Target, the TacpC protein from Gammaproteobacteria: MNTVANIERSQVQRVVFDCIRQVIPTLQDHTFKQGESLAALGVNSMERVEVIVDILAALSLRMPMTETMPATNIDELIGLLHDRLNCS

Starting nanobody: QVQLVESGGGVVQAGGSLRLSCAASGSDYMIVTMAWYRQAPGNVRRLVAAINVYIDRINYEDSVRGRFTISRDNAENTVSLQMNSLKPEDTAIYYCNVRLLGRGRSRELDSWGQGTQVTVSS

The site is mostly helical. One target stretch supplies Gln11, Arg14, Val15, Asp18, Cys19, Gln22 and Val23, another runs from Glu50 to Leu59, and Ile7 and Leu85 also contribute. Numbering is sequential along each chain, with no antibody scheme, and every substitution is in the nanobody. All structures and binding outcomes here are computed, not measured.

Step 1 is Asn52→Val in CDR2, where the asparagine hydrogen-bonds to the backbone of target Ala58. The variant is predicted to bind more tightly than the starting design and becomes the incumbent. Valine packs against target Leu59 and Ser60, which may repay both the missing bond and the lost contact between binder Leu101 and target Ala58.

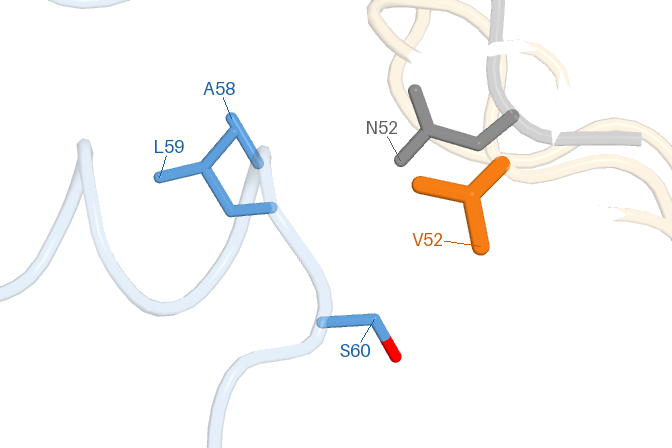
Asn52→Val beside target Ala58, Leu59 and Ser60, with the old side chain gray, the new one orange and target residues blue. Throughout, dashed lines are the polar contacts of just the one model drawn; the text counts only contacts that most of the models share.

Step 2 pairs Met30→Leu in CDR1 with Glu108→Leu in CDR3. The methionine rests on target Asp18, Cys19 and Gln22, while the glutamate grazes target Ala57. The binder is expected to bind more tightly, and both substitutions carry forward. Leu30 keeps the same partners, and Leu108 settles against Ala57. Better nonpolar packing is plausible, but neither can take the credit alone.

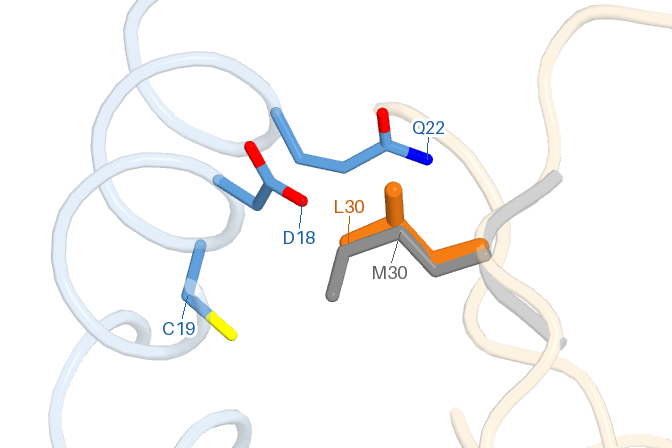
Met30→Leu with target Asp18, Cys19 and Gln22.

Step 3 tries Gly102→Glu in CDR3, where the glycine only brushes target Gln22. The computed call is unfavorable, so the incumbent stays. Glu102 makes a backbone hydrogen bond to Gln22, so the contacts do not explain the loss.

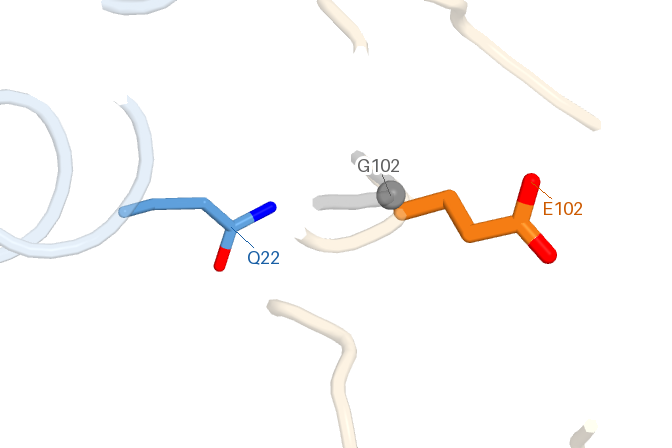
Gly102→Glu next to target Gln22.

Step 4 is Tyr54→Phe in CDR2. The tyrosine lies against target Arg14, Val15, Asp18 and Ala58 and hydrogen-bonds to Asp18. The modelled interaction loses a great deal of strength, and the variant has no reliable placement on the target. Only a hydroxyl has been removed, which suggests that its bond to the carboxylate anchors the complex.

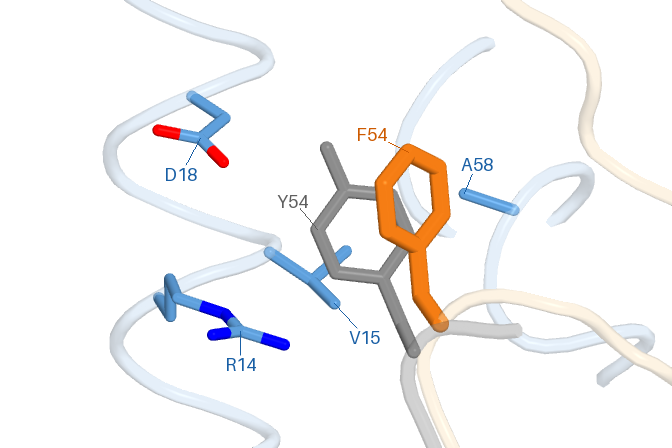
Tyr54→Phe among target Arg14, Val15, Asp18 and Ala58.

Step 5 combines Val52→Phe, Ile58→Val and Arg103→Lys. Val52 packs on target Leu59, Ile58 in CDR2 has no stable partner, and Arg103 in CDR3 leans on target Gln22. The prediction is a far inferior binder. Phe52 meets target Ser60 instead, Val58 skims the target's N-terminus, Lys103 hardly reaches Gln22, and binder Leu108 leaves target Ala57. The ring may be too bulky, though the blame cannot be divided.

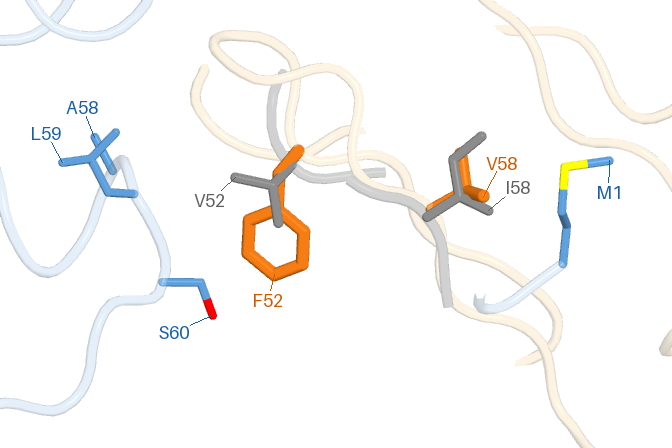
Val52→Phe and Ile58→Val with target Met1, Ala58, Leu59 and Ser60.

Step 6 makes Ile55→Leu, Gly102→Glu and Arg103→Gly. Ile55 in CDR2 touches target Ile7, and the other two sit at target Gln22. Predicted recognition deteriorates. Leu55 adds target Leu59 and Leu85 and a backbone bond to Gln11, but binder Val52 loses Leu59, and Glu102 and Gly103 only graze Gln22. The glutamate was already unfavorable alone, so the leucine's own effect is unknown.

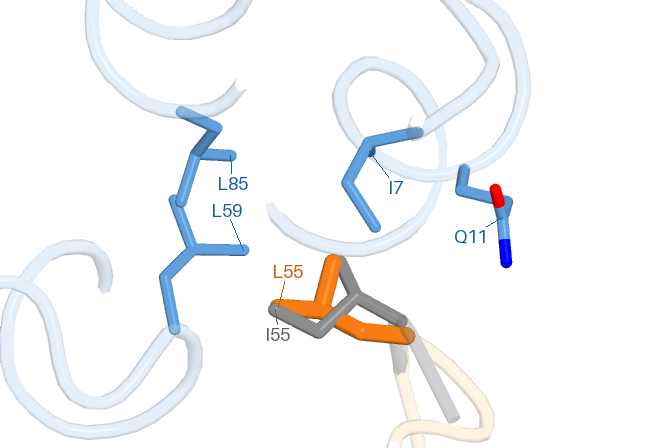
Ile55→Leu with target Ile7, Gln11, Leu59 and Leu85.

Step 7 is Tyr54→Met, replacing the ring that covers target Arg14, Val15, Asp18 and Ala58. Taken alone, this variant is predicted to bind far less tightly than the incumbent. Methionine keeps only Val15, the nanobody shifts, and its Leu30 comes off target Asp18, Cys19 and Gln22. A flexible nonpolar chain apparently cannot stand in for a ring that also bonds to Asp18.

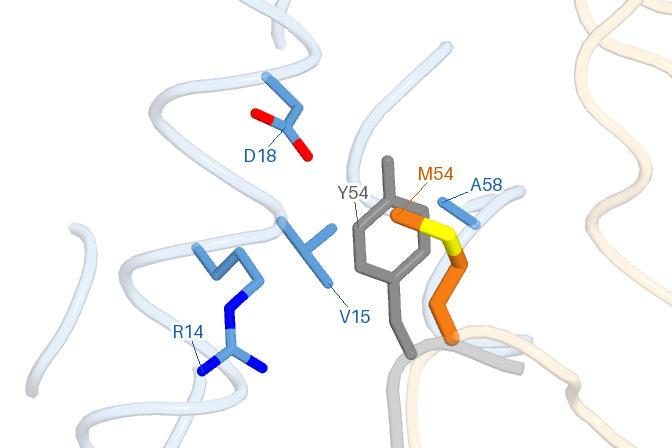
Tyr54→Met against target Arg14, Val15, Asp18 and Ala58.

Step 8 is Ser106→Gly in CDR3, where the serine has no steady contact in the incumbent. Binding is expected to tighten, and the glycine is kept. The backbones of binder Gly106 and Gly104 now bond to target Asp54, and binder Arg103 bonds to the backbone of target Val23. Binder Ile55 gains target Leu59, while Leu108 loosens from target Ala57. Glycine's freedom probably lets the loop turn its amides toward the carboxylate.

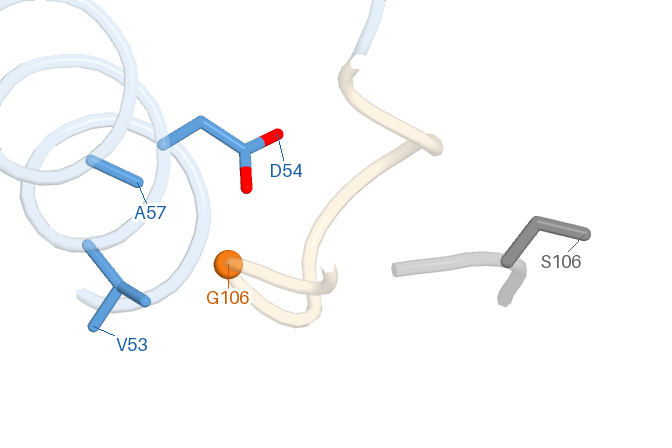
Ser106→Gly near target Val53, Asp54 and Ala57, with the old binder laid onto the new pose.

Step 9 tries Arg103→Val. The arginine packs on target Gln22 and hydrogen-bonds to the backbone of Gln22 and Val23. The modelled effect on binding is unfavorable. Valine touches both residues but makes neither bond, and in this version of the loop packing seems not to cover the loss.

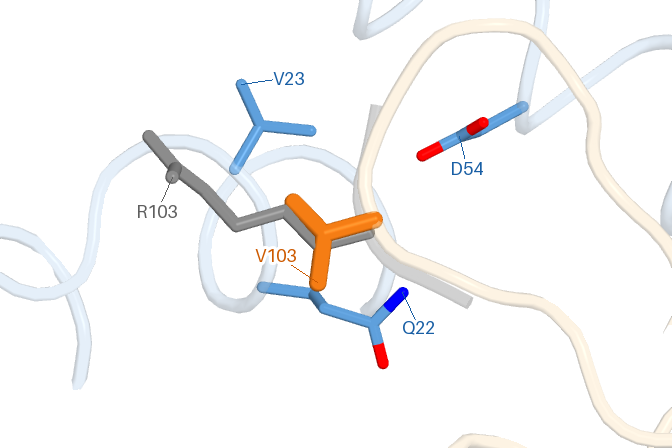
Arg103→Val with target Gln22, Val23 and Asp54.

Step 10 is Leu30→Val, at a side chain resting on target Asp18 and Gln22. The predicted interaction weakens sharply. Valine scarcely reaches Gln22 and the pose shifts. Binder Leu101 and Arg103 lose their bonds to Gln22 and Ile55 leaves target Leu85, although Leu108 regains target Ala57. Valine is probably too short to seat CDR1 on this helix.

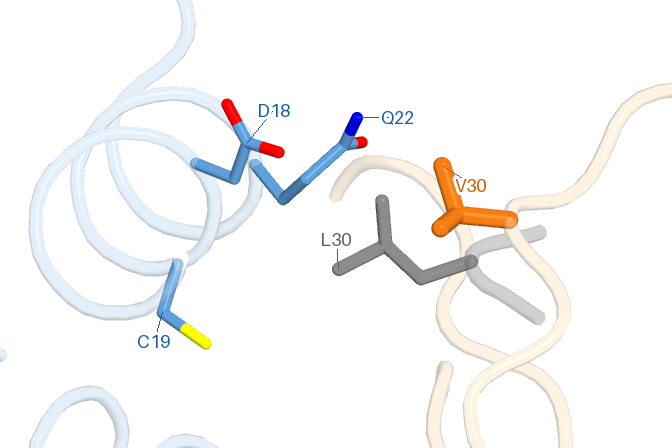
Leu30→Val facing target Asp18, Cys19 and Gln22.

Step 11 is Arg57→Tyr in CDR2, where the arginine hydrogen-bonds to the backbone of target Leu85. With tyrosine installed, the nanobody is predicted to be an inferior binder. The ring merely brushes target Thr3, and binder Ile55 loses target Leu59. Arginine's long, flexible donor likely suits that backbone better.

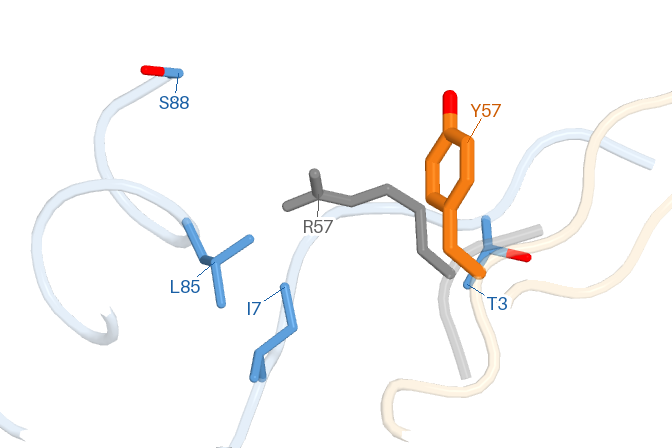
Arg57→Tyr with target Thr3, Ile7, Leu85 and Ser88.

Step 12 brings Asn59→Tyr, Arg103→Leu and Leu108→Met. Asn59 in CDR2 has no stable partner, Arg103 bonds to target Gln22 and Val23, and Leu108 grazes target Ala57. Computed recognition declines. Met108 packs on Ala57 and binder Tyr54 gains a backbone bond to target Gln11, but Tyr59 and Leu103 hold nothing. Binder Gly104 and Arg105 release target Asp54, and Ile55 leaves target Leu59. A loosened CDR3 may be responsible.

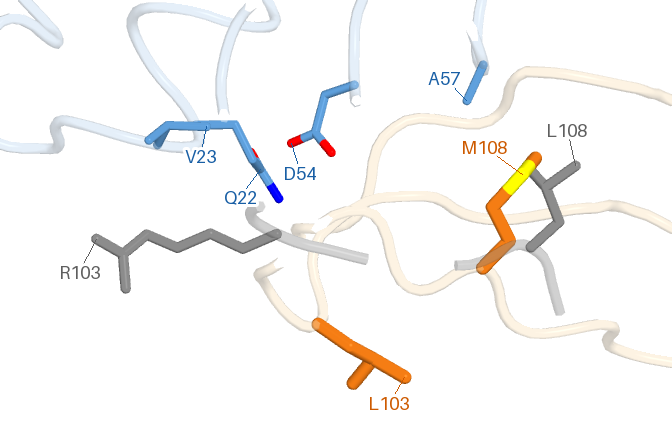
Arg103→Leu and Leu108→Met with target Gln22, Val23, Asp54 and Ala57.

Step 13 joins Tyr54→His with Leu101→Pro. Tyr54 bonds to target Asp18, while Leu101 in CDR3 packs on target Asp54 and bonds through its backbone to target Gln22. The variant is predicted to bind far less tightly, and no dependable pose emerges. Histidine has a shorter reach than tyrosine, and proline lacks an amide hydrogen and restricts the loop, so either could be the cause.

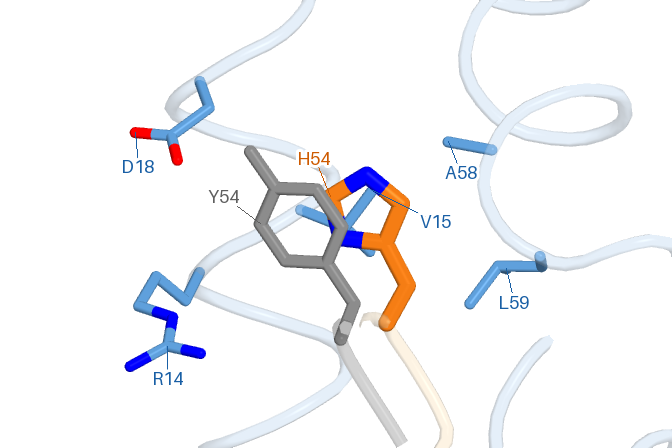
Tyr54→His with target Arg14, Val15, Asp18, Ala58 and Leu59, the variant laid onto the earlier pose.

Step 14 is Gly104→Ala, at a CDR3 backbone that bonds to target Asp54. The binder is expected to bind less tightly. Alanine makes no lasting contact, binder Arg103 loses its bonds to target Gln22 and Val23, and Ile55 leaves target Leu59, though Tyr54 gains a backbone bond to target Gln11. Even a methyl group seems to disturb this turn.

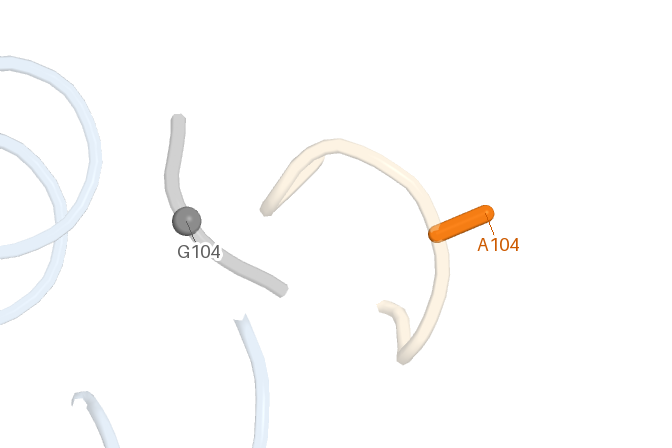
Gly104→Ala, with the old binder laid onto the new pose and no target residue close enough to draw.

Step 15 pairs Tyr54→His with Gly106→Met. The old residues bond to target Asp18 and Asp54, respectively. The computed call is strongly unfavorable, and the complex has no trustworthy arrangement. Both aspartate contacts are presumably at risk, but the two effects cannot be separated.

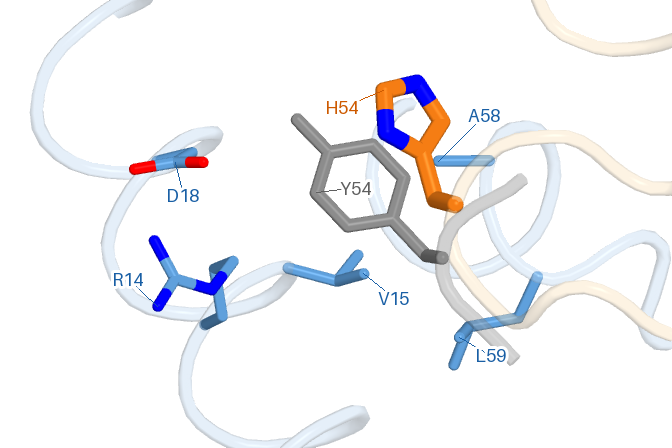
Tyr54→His beside target Arg14, Val15, Asp18, Ala58 and Leu59.

Step 16 makes Leu30→Asn and Gly104→Gln. Leu30 rests on target Asp18 and Gln22, and Gly104 bonds to target Asp54. The modelled interaction loses much of its strength. Asn30 only skims its partners and Gln104 has none. Binder Leu101 trades its bond to Gln22 for packing on Gln22 and Cys19, while Tyr54 and Ile55 lose target Ala58 and Leu85. The result fits the earlier losses on shortening residue 30 and enlarging residue 104.

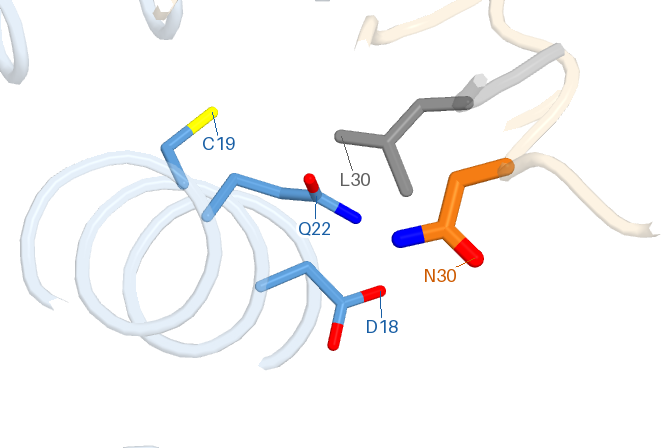
Leu30→Asn with target Asp18, Cys19 and Gln22.

Step 17 combines Val52→Asn, Arg103→Val and Arg105→Asn. Val52 packs on target Leu59, Arg103 bonds to target Gln22 and Val23, and the Arg105 backbone bonds to target Asp54. The prediction is a superior binder, and all three carry forward. Asn52 restores the bond to target Ala58, Val103 packs on Gln22 and Val23, and Asn105 keeps the Asp54 bond. Binder Tyr54 and Gly102 gain backbone bonds to target Gln11 and Gln22, while some CDR2 packing is lost. Asn52 and Val103 each fared worse in earlier single comparisons, so context seems to matter. Asn105 may help, but it is never tested alone.

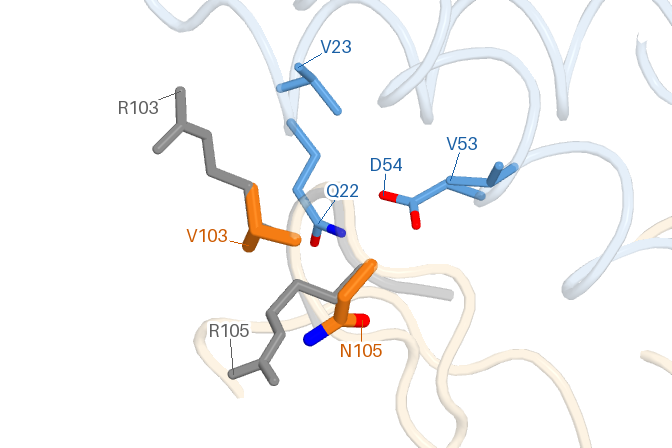
Arg103→Val and Arg105→Asn with target Gln22, Val23, Val53 and Asp54.

Step 18 makes Leu30→Glu, Asp56→Thr and Gly106→Ser. Leu30 covers target Asp18, Cys19 and Gln22, Asp56 in CDR2 hydrogen-bonds to target Gln11, and Gly106 bonds to target Asp54. Predicted recognition deteriorates severely, leaving no credible pose. Glutamate could be repelled by Asp18, threonine may miss Gln11, and serine reverses an earlier gain, but their shares are unknown.

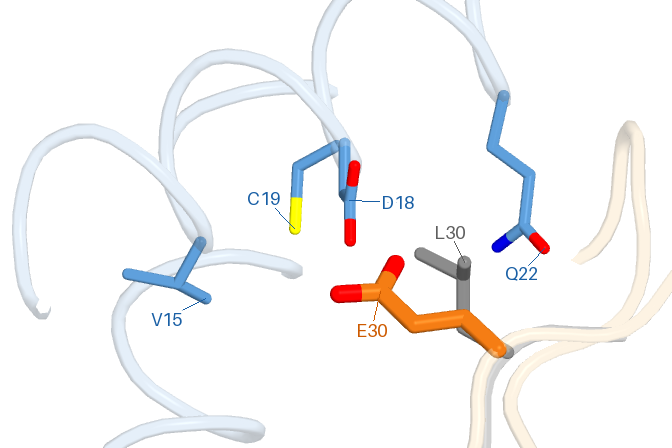
Leu30→Glu with target Val15, Asp18, Cys19 and Gln22, the variant laid onto the earlier pose.

The best design is the incumbent from step 17: QVQLVESGGGVVQAGGSLRLSCAASGSDYLIVTMAWYRQAPGNVRRLVAAINVYIDRINYEDSVRGRFTISRDNAENTVSLQMNSLKPEDTAIYYCNVRLLGVGNGRLLDSWGQGTQVTVSS

It differs from the start by Met30→Leu, Arg103→Val, Arg105→Asn, Ser106→Gly and Glu108→Leu. It is predicted to bind far better, with a confidently modelled interface.

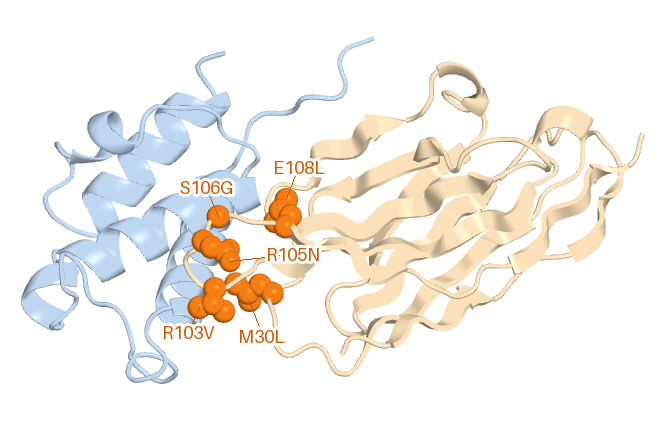
The whole final complex, with the target pale blue, the binder pale orange and side chains that differ from the start as orange spheres.

The predictions favor a binder that engages both target aspartates. At binder position 54 they favor tyrosine, lying across target Arg14 and Val15 and bonding to Asp18. Every variant that replaces it fares far worse. Target Asp54 is met by the CDR3 backbone at 104 to 106, with glycine preferred at 104 and 106. Binder position 30 calls for a nonpolar side chain with leucine's reach over target Asp18, Cys19 and Gln22, and Leu101 and Gly102 add backbone bonds to Gln22. Binder Asp56 supplies a polar partner for target Gln11, and arginine is preferred to tyrosine at binder 57.

Binder positions 52 and 103 depend on their surroundings, with asparagine or valine serving at the first and arginine or valine at the second. The predictions argue against glutamate at 102, side chains on the turn glycines, and short or polar residues at 30, though the polar ones appear only alongside other substitutions.